# Fitting a minibinder to a Eubacteriales phosphatase domain

This site asks a binder to cover exposed aromatic and aliphatic side chains while accommodating the acidic loops beside them. Greasy surfaces favor burial, whereas carboxylates need water or a polar partner. The target is a tyrosine specific protein phosphatases domain-containing protein from Eubacteriales, and the binder is a helical miniprotein of 69 residues.

Target sequence: MNERIKVIVMSRLEAYQYCKKHHDKPSAIISISTPYNIYDYCVFKSEENQVIDILELSFVDADEPESLDVNDIIAAEKDLLCDKDAERIVEFSKKYKDKLLIIHCDAGISRSSGIAAAILRHYTGDDAEIFDNYSYDPNMWCYFKTLKAFGDELF

Starting binder: MPLSDEEFEEYVRRAMELNSDVTDDEKLFFRLARFVKELVRANYSLSGRRDVYWDLFERLKELLRKRRR

Computed backbone of the complex, before any changes:
């Protein structure tokens, strides 16, 4: 019996490159877009790539309401990960906990890693793979909103 | 080099004073959580940061729970 969830954080480009390749095992993708960006490409499902489901979300990369996001645009609370979408993340992770779970945003640094850290903490008890990694700067709003959706009280 | 309990409490006290006009406890939590992230990134080596984050976030939550009572 293998209970370890497999979670991989990617940039948007890396996730797109993943979708273009043949894969032997099923995966599911949480795809995070920035509402005011325009993209030339997106993740997709096919028989060749074995991506079997995609959860599409759209929210900005800020750690709190009324702060600047990574593009120096003021983020209102409505522009951040909402509780309803955090619940959708949790339900998606439960549905695919025995599959490869890919989580991407634009850069693959903050939003996706914050969500990945919460998922790893919930299922394995250990999010050091994210927090101890120089490549990531986990988004605190995403991290704690996702933990809250798993049933953890903020305080 | 880890922060002492006294150093952490002083940093949080100062941050709470700077945010004394924030009445919503959830909004205050996230503002302080961002502050904790910046403290950890400035004061701790990468190795073992997870344990520091967990410790400091739990301390932050306790301070906010006491404020609610």
């Amino acid at each position: 019996m293998n209970e370890r969830i497999k979670v991989i954080v990617m940039s948007r480009l890396e996730a797109y490159q993943y979708c273009k390749k043949h894969h032997d095992k099923p995966s599911a993708i949480i795809s995070i877009s920035t509402p005011y960006n325009i993209y030339d490409y997106c993740v997709f499902k096919s028989e060749e790539n074995q991506v079997i489901d995609i959860l599409e979300l759209s929210f900005v990369d800020a750690d709190e309401p009324e702060s600047l996001d990574v593009n120096d645009i003021i983020a209102a609370e409505k522009d951040l990960l909402c509780d309803k979408d955090a619940e959708r993340i949790v339900e998606f992770s439960k549905k695919y906990k025995d599959k490869l779970l890919i989580i991407h945003c634009d850069a693959g640094i903050s939003r996706s890693s914050g969500i990945a850290a919460a998922i790893l903490r919930h299922y394995t008890g250990d999010d050091a793979e994210i927090f101890d990694n120089y490549s990531y700067d986990p988004n605190m709003w995403c991290y704690f909103k996702t933990l809250k959706a798993f049933g953890d009280e903020l305080f | 080099m880890p922060l002492s309990d006294e150093e952490f409490e002083e940093y949080v006290r100062r941050a709470m004073e700077l945010n004394s006009d924030v009445t919503d406890d959830e909004k205050l939590f996230f503002r302080l959580a961002r502050f904790v992230k910046e403290l950890v990134r400035a004061n701790y080596s990468l190795s073992g940061r997870r344990d520091v984050y967990w410790d400091l976030f739990e301390r932050l939550k306790e301070l906010l729970r006491k404020r609610r009572r």

All structures and binding effects here are computed, and none has been checked by experiment. Each design applies one or more swaps to the current lead, initially the starting binder. Residues belong to the binder unless identified as the target's.

## R65→V

R65, in helix 3, rests against the target's C-terminal residue, F155. Where R65→V is made, the binder's predicted affinity drops sharply. No reliable bound arrangement emerges. Valine may be too short to reach the ring, and its β-branch suits a helix poorly.

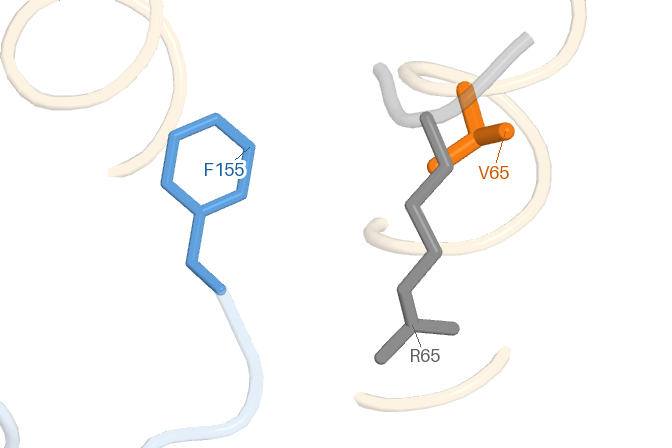
R65→V beside target F155, with the old side chain gray, the new one orange and the target residue blue. These views use one predicted model apiece and draw its polar contacts as dashes; a bond that most other predictions lack is treated as absent in the text.

## R68→M

R68 touches target F155 and hydrogen-bonds to its backbone. Introducing R68→M is expected to lower binding greatly. The binder's placement becomes uncertain. Methionine keeps a long, flexible chain, so losing the charged, polar tip may be part of the cost.

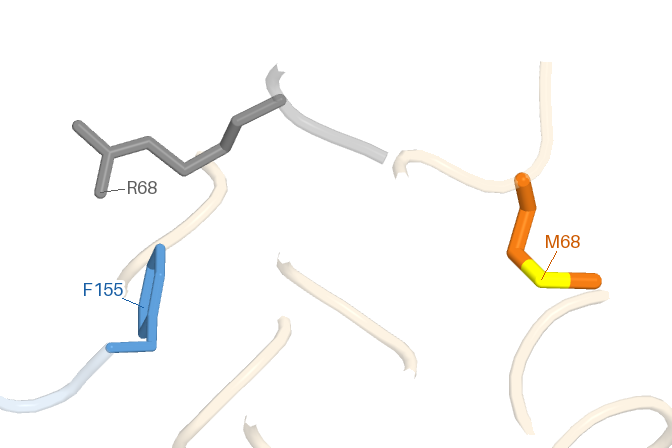
R68→M near target F155, with the variant overlaid on the earlier design's pose.

## R65→Q and R68→I

This design replaces both arginines that meet target F155. Should the pair be adopted, the target is predicted to be held more weakly. Q65 only grazes that residue, I68 makes no lasting contact, and E26 loses its salt bridge to target K148. Poorer coverage of the target's terminus is a plausible cause, though the contacts do not explain why the pair costs less than either preceding swap.

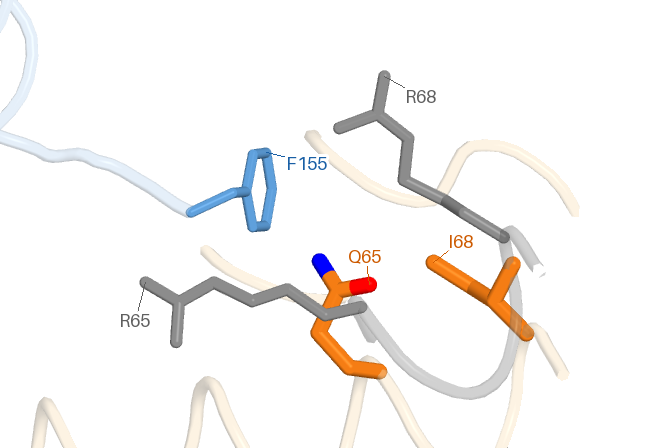
R65→Q and R68→I beside target F155.

## F57→I

F57, in helix 3, lies against target M140 and F144. Where F57→I is made, modeled affinity falls steeply. The complex has no well-defined geometry. Isoleucine is still hydrophobic, which suggests that its short, branched shape is the difficulty.

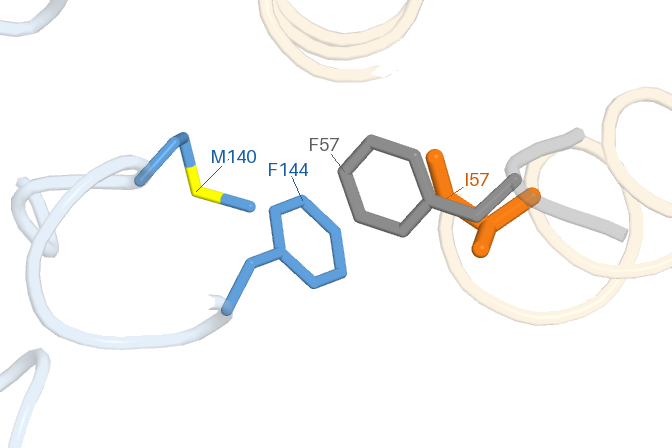
F57→I with target M140 and F144.

## F30→L and F57→N

F30, in helix 2, touches target W141, F144, K145 and L154, while F57 covers target M140 and F144. Introducing leucine and asparagine together is predicted to weaken binding severely. No dependable contacts can be assigned. Both swaps remove nonpolar surface, a likely cost, but their shares cannot be separated.

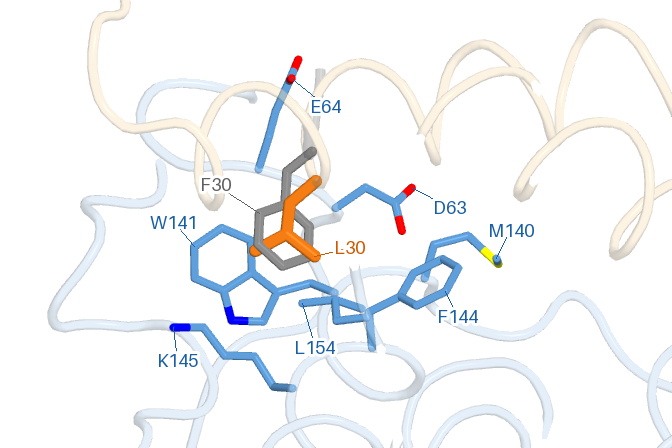
F30→L amid target residues including W141, F144, K145 and L154.

## L64→S

L64 is another helix 3 contact with target F155. Should L64→S be adopted, the computed hold on the target will be far weaker. The binder finds no settled position. A small hydroxyl side chain probably cannot shield the ring as leucine does.

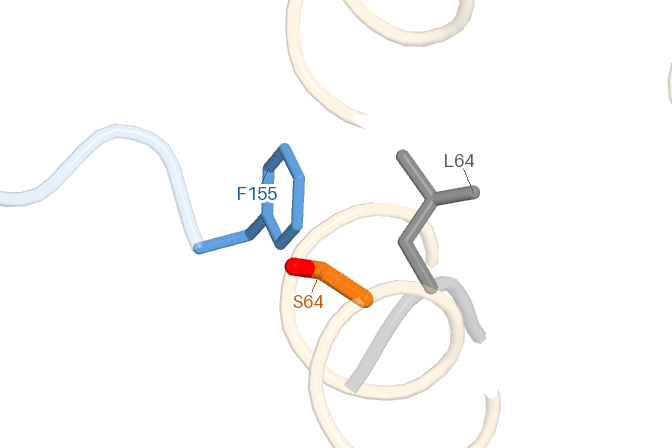
L64→S near target F155, with the variant superimposed on the earlier design's pose.

## A33→K

A33, in helix 2, sets its methyl group against target F144. Where A33→K is made, predicted affinity plunges. The binding geometry is unresolved. Lysine likely crowds this close approach and brings a charge onto a greasy surface.

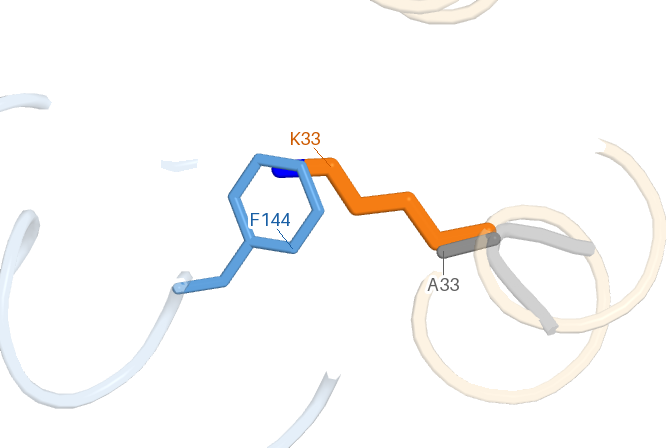
A33→K near target F144, with the variant placed on the earlier design's pose.

## A33→S

This swap adds a hydroxyl to the same methyl group facing target F144. Introducing A33→S is expected to leave binding roughly intact. S33 keeps the contact, suggesting that small size matters more here than strict hydrophobicity. R68 loses its hydrogen bond to target F155, so that bond alone seems dispensable. With no clear gain, the starting binder remains the current lead.

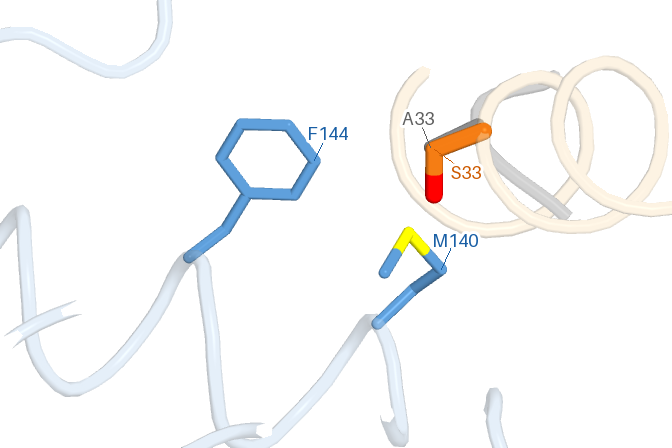
A33→S with target M140 and F144.

## R65→W

Tryptophan replaces the arginine at position 65, which leans on target F155. Should R65→W be adopted, the target is predicted to be held much more weakly. No trustworthy complex results. Taken with valine and glutamine, this hints that arginine's flexible reach or its charge matters more than bulk.

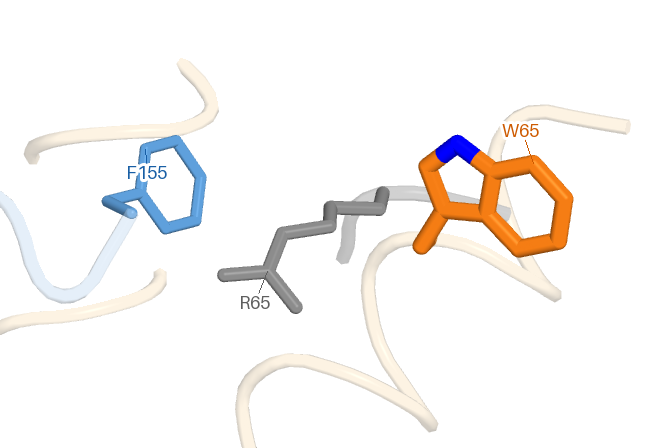
R65→W beside target F155.

## F57→R

Arginine takes the place of the ring covering target M140 and F144. Where F57→R is made, computed affinity declines heavily. The new side chain cannot be placed with confidence. Burying its charge against these nonpolar residues is probably expensive.

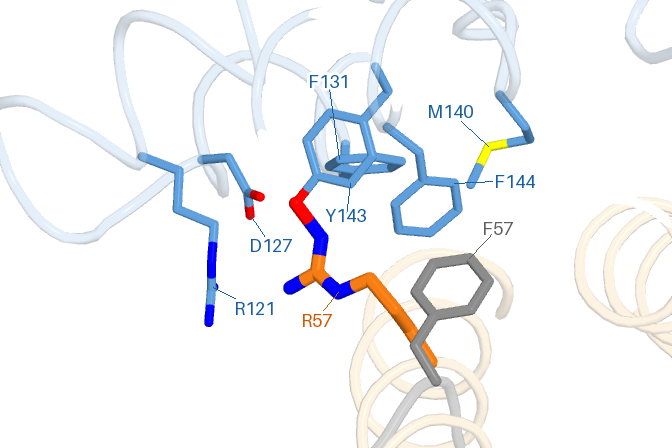
F57→R among target residues including F131, M140, Y143 and F144.

## L46→P

L46 sits in the loop between helices 2 and 3 and touches target Y134. Introducing L46→P is predicted to raise binding greatly, and this design becomes the current lead.

P46 meets both D132 and Y134 of the target. R41 shifts its packing from target D137 to target Y134, and F30 reaches target M140. On the other hand, salt bridges from R34 to target E64 and from K37 to target D63 disappear, and E38 approaches the like charge of target D137. Given this mixed exchange, the benefit may come from proline restricting the loop to a shape that suits the target.

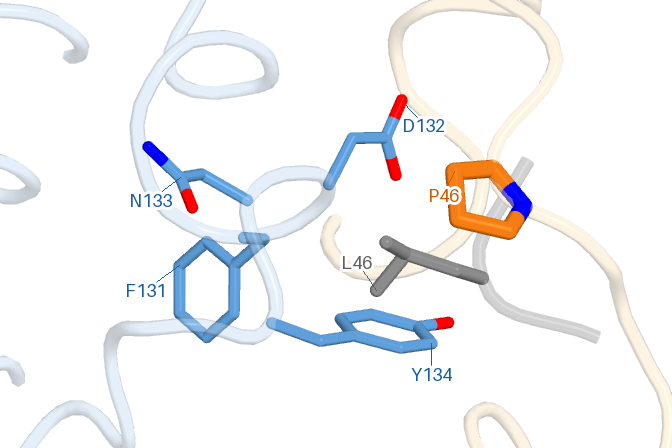
L46→P with target F131, D132, N133 and Y134.

## Y53→I and F57→M

In the current lead, Y53 of helix 3 touches target F131 and hydrogen-bonds to target Y134, while F57 contacts target F131, M140, Y143 and F144. Should both swaps be adopted, the target is expected to be held more tightly. They are carried forward with P46.

I53 retains target F131, and M57 retains target F144. Nearby, G48 and R49 gain backbone hydrogen bonds to target D132. Slimmer side chains may let the start of helix 3 seat better, with unbranched methionine supplying reach that isoleucine lacks at position 57. Neither swap can be credited alone.

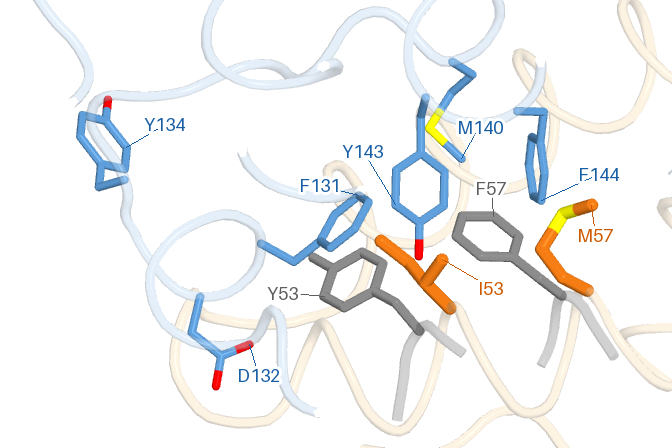
Y53→I and F57→M with target residues including F131, Y134, M140 and F144.

## F30→V and E38→Y

F30 lies against target W141, F144, K145 and L154, whereas E38, further along helix 2, has no persistent partner. Where these swaps are made together, modeled affinity falls dramatically. No clear binding mode remains. Losing the F30 ring is a plausible cause, but the added tyrosine could also contribute.

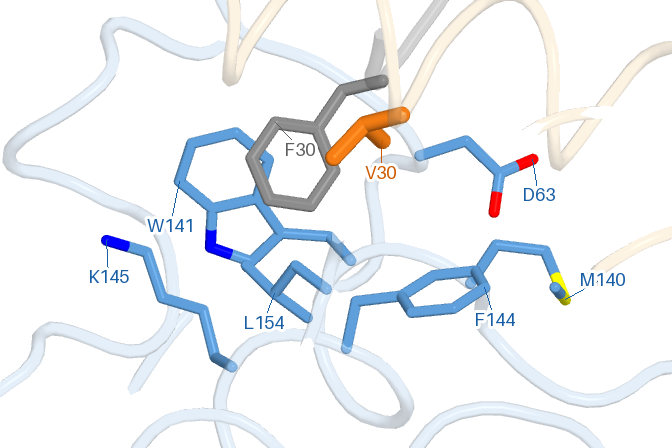
F30→V amid target residues including W141, F144, K145 and L154.

## F8→A

F8 belongs to helix 1 and has no sustained contact with the target. Introducing F8→A is predicted to raise binding, and the swap joins the current lead. A8 also stays off the interface, while salt bridges from E26 to target K148 and from R34 to target D63 are lost. The contacts do not explain the gain, although altered packing among the binder's helices is possible.

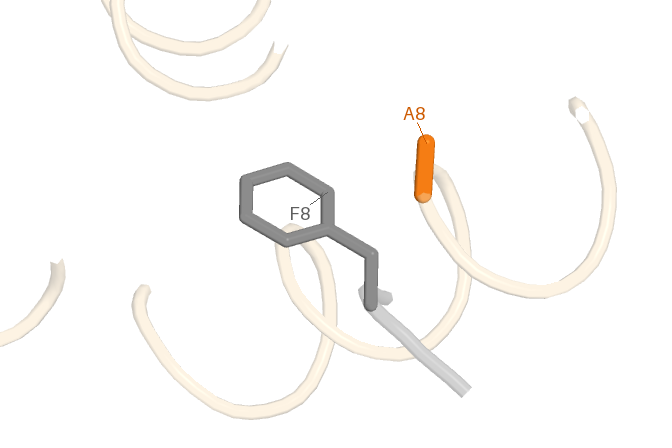
F8→A, with no target residue near enough to draw.

## F29→Y

F29, in helix 2, nestles against target F144, L154 and F155. Should F29→Y be adopted, the predicted grip on the target will be far looser. The complex is poorly defined. Tyrosine adds only a hydroxyl, so the ring's tip may lack room or a polar partner.

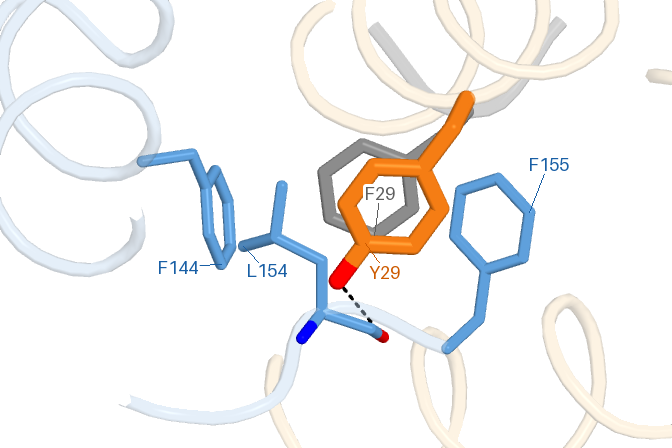
F29→Y with target F144, L154 and F155.

## K37→L

K37, in helix 2, forms salt bridges with target D63 and D137, hydrogen-bonds to the backbone of target P138 and lies along target M140. Where K37→L is made, expected affinity drops sharply. The binder has no convincing placement. Leucine could mimic part of lysine's hydrocarbon stem, but presumably leaves those polar groups without their partner.

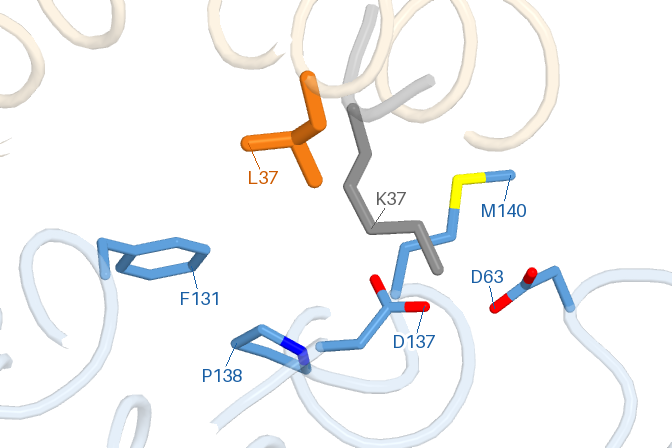
K37→L with target D63, F131, D137, P138 and M140.

## F29→E

Glutamate replaces the ring that meets target F144, L154 and F155. Introducing F29→E is computed to lower binding severely. Its contacts cannot be established. A carboxylate would likely give up water in this hydrophobic cluster with little compensation.

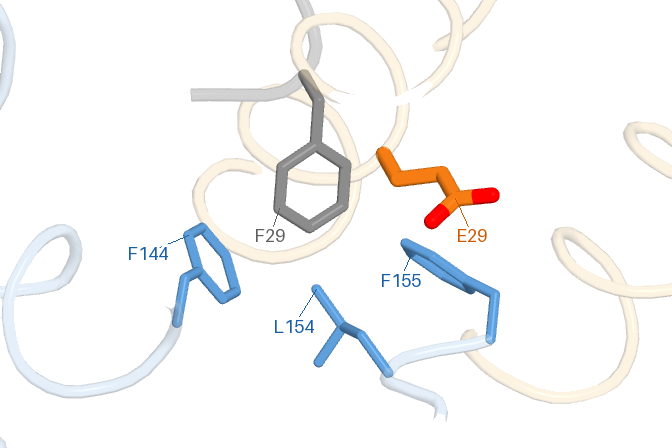
F29→E beside target F144, L154 and F155.

## M57→K

M57 rests on target F144 in the current lead. Should M57→K be adopted, the target is expected to be held far more weakly. The bound orientation is uncertain. Lysine is long and unbranched like methionine, so charge is the likely problem, as with arginine here.

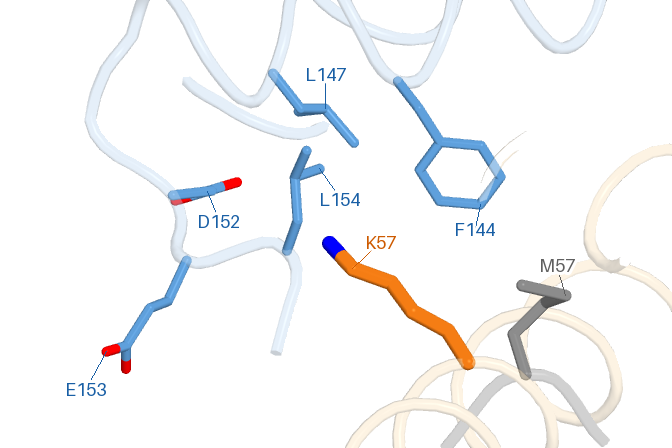
M57→K with target F144, L147, D152, E153 and L154.

## F29→N

A small, neutral amide replaces the F29 ring against target F144, L154 and F155. Where F29→N is made, predicted affinity falls steeply. No reliable interface emerges. Together with tyrosine and glutamate, this suggests that the position needs a sizable, wholly nonpolar side chain.

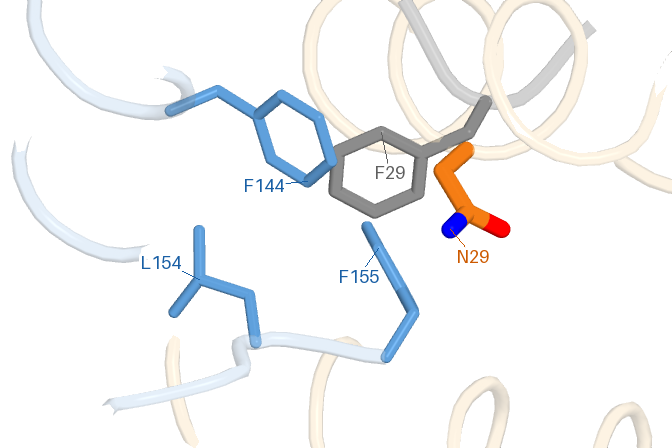
F29→N near target F144, L154 and F155.

## F8→A, L46→P, Y53→I and F57→M together

The best design overall carries these four swaps. It has a confidently modeled interface and is predicted to bind far better than the starting binder.

Final sequence: MPLSDEEAEEYVRRAMELNSDVTDDEKLFFRLARFVKELVRANYSPSGRRDVIWDLMERLKELLRKRRR

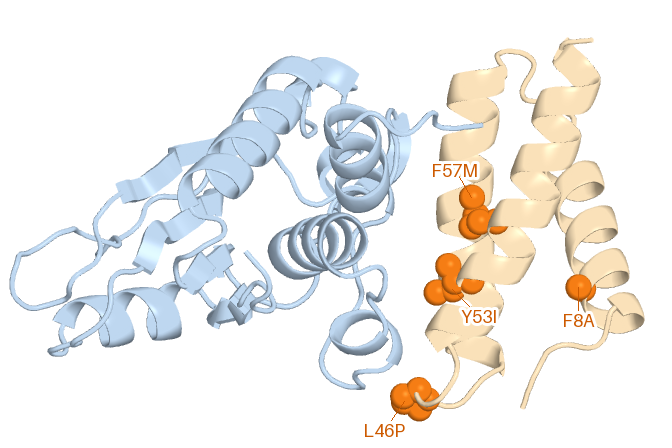
The whole final complex, with the target pale blue, the binder pale orange and side chains that differ from the start as orange spheres.

## What this target wants from a binder

The predictions favor a closely fitted nonpolar center over target W141, F144, L154 and F155. That means phenylalanine at binder position 29, a small alanine or serine at 33, methionine or phenylalanine at 57, and leucine at 64. F30 also appears worth keeping, although it is only changed in paired swaps. Both R65 and R68 are favored beside the target's terminal F155.

Along the acidic loops, the models favor positive side chains, with the most direct evidence for K37 between target D63 and D137. R31, R34, R41 and R50 also form salt bridges, though no swap tests them. Near target F131, D132 and Y134, the preferred arrangement is proline at binder position 46, with I53 accompanying M57. Away from the interface, alanine is favored over phenylalanine at 8 for reasons that remain unclear.

The predictions argue against polar groups at 29, positive charge at 33 or 57, isoleucine at 57, and shortening the side chains that surround target F155. Added hydrophobicity is no general remedy either: the nonpolar replacements tried for K37, R65 and R68 all come with weaker predicted binding.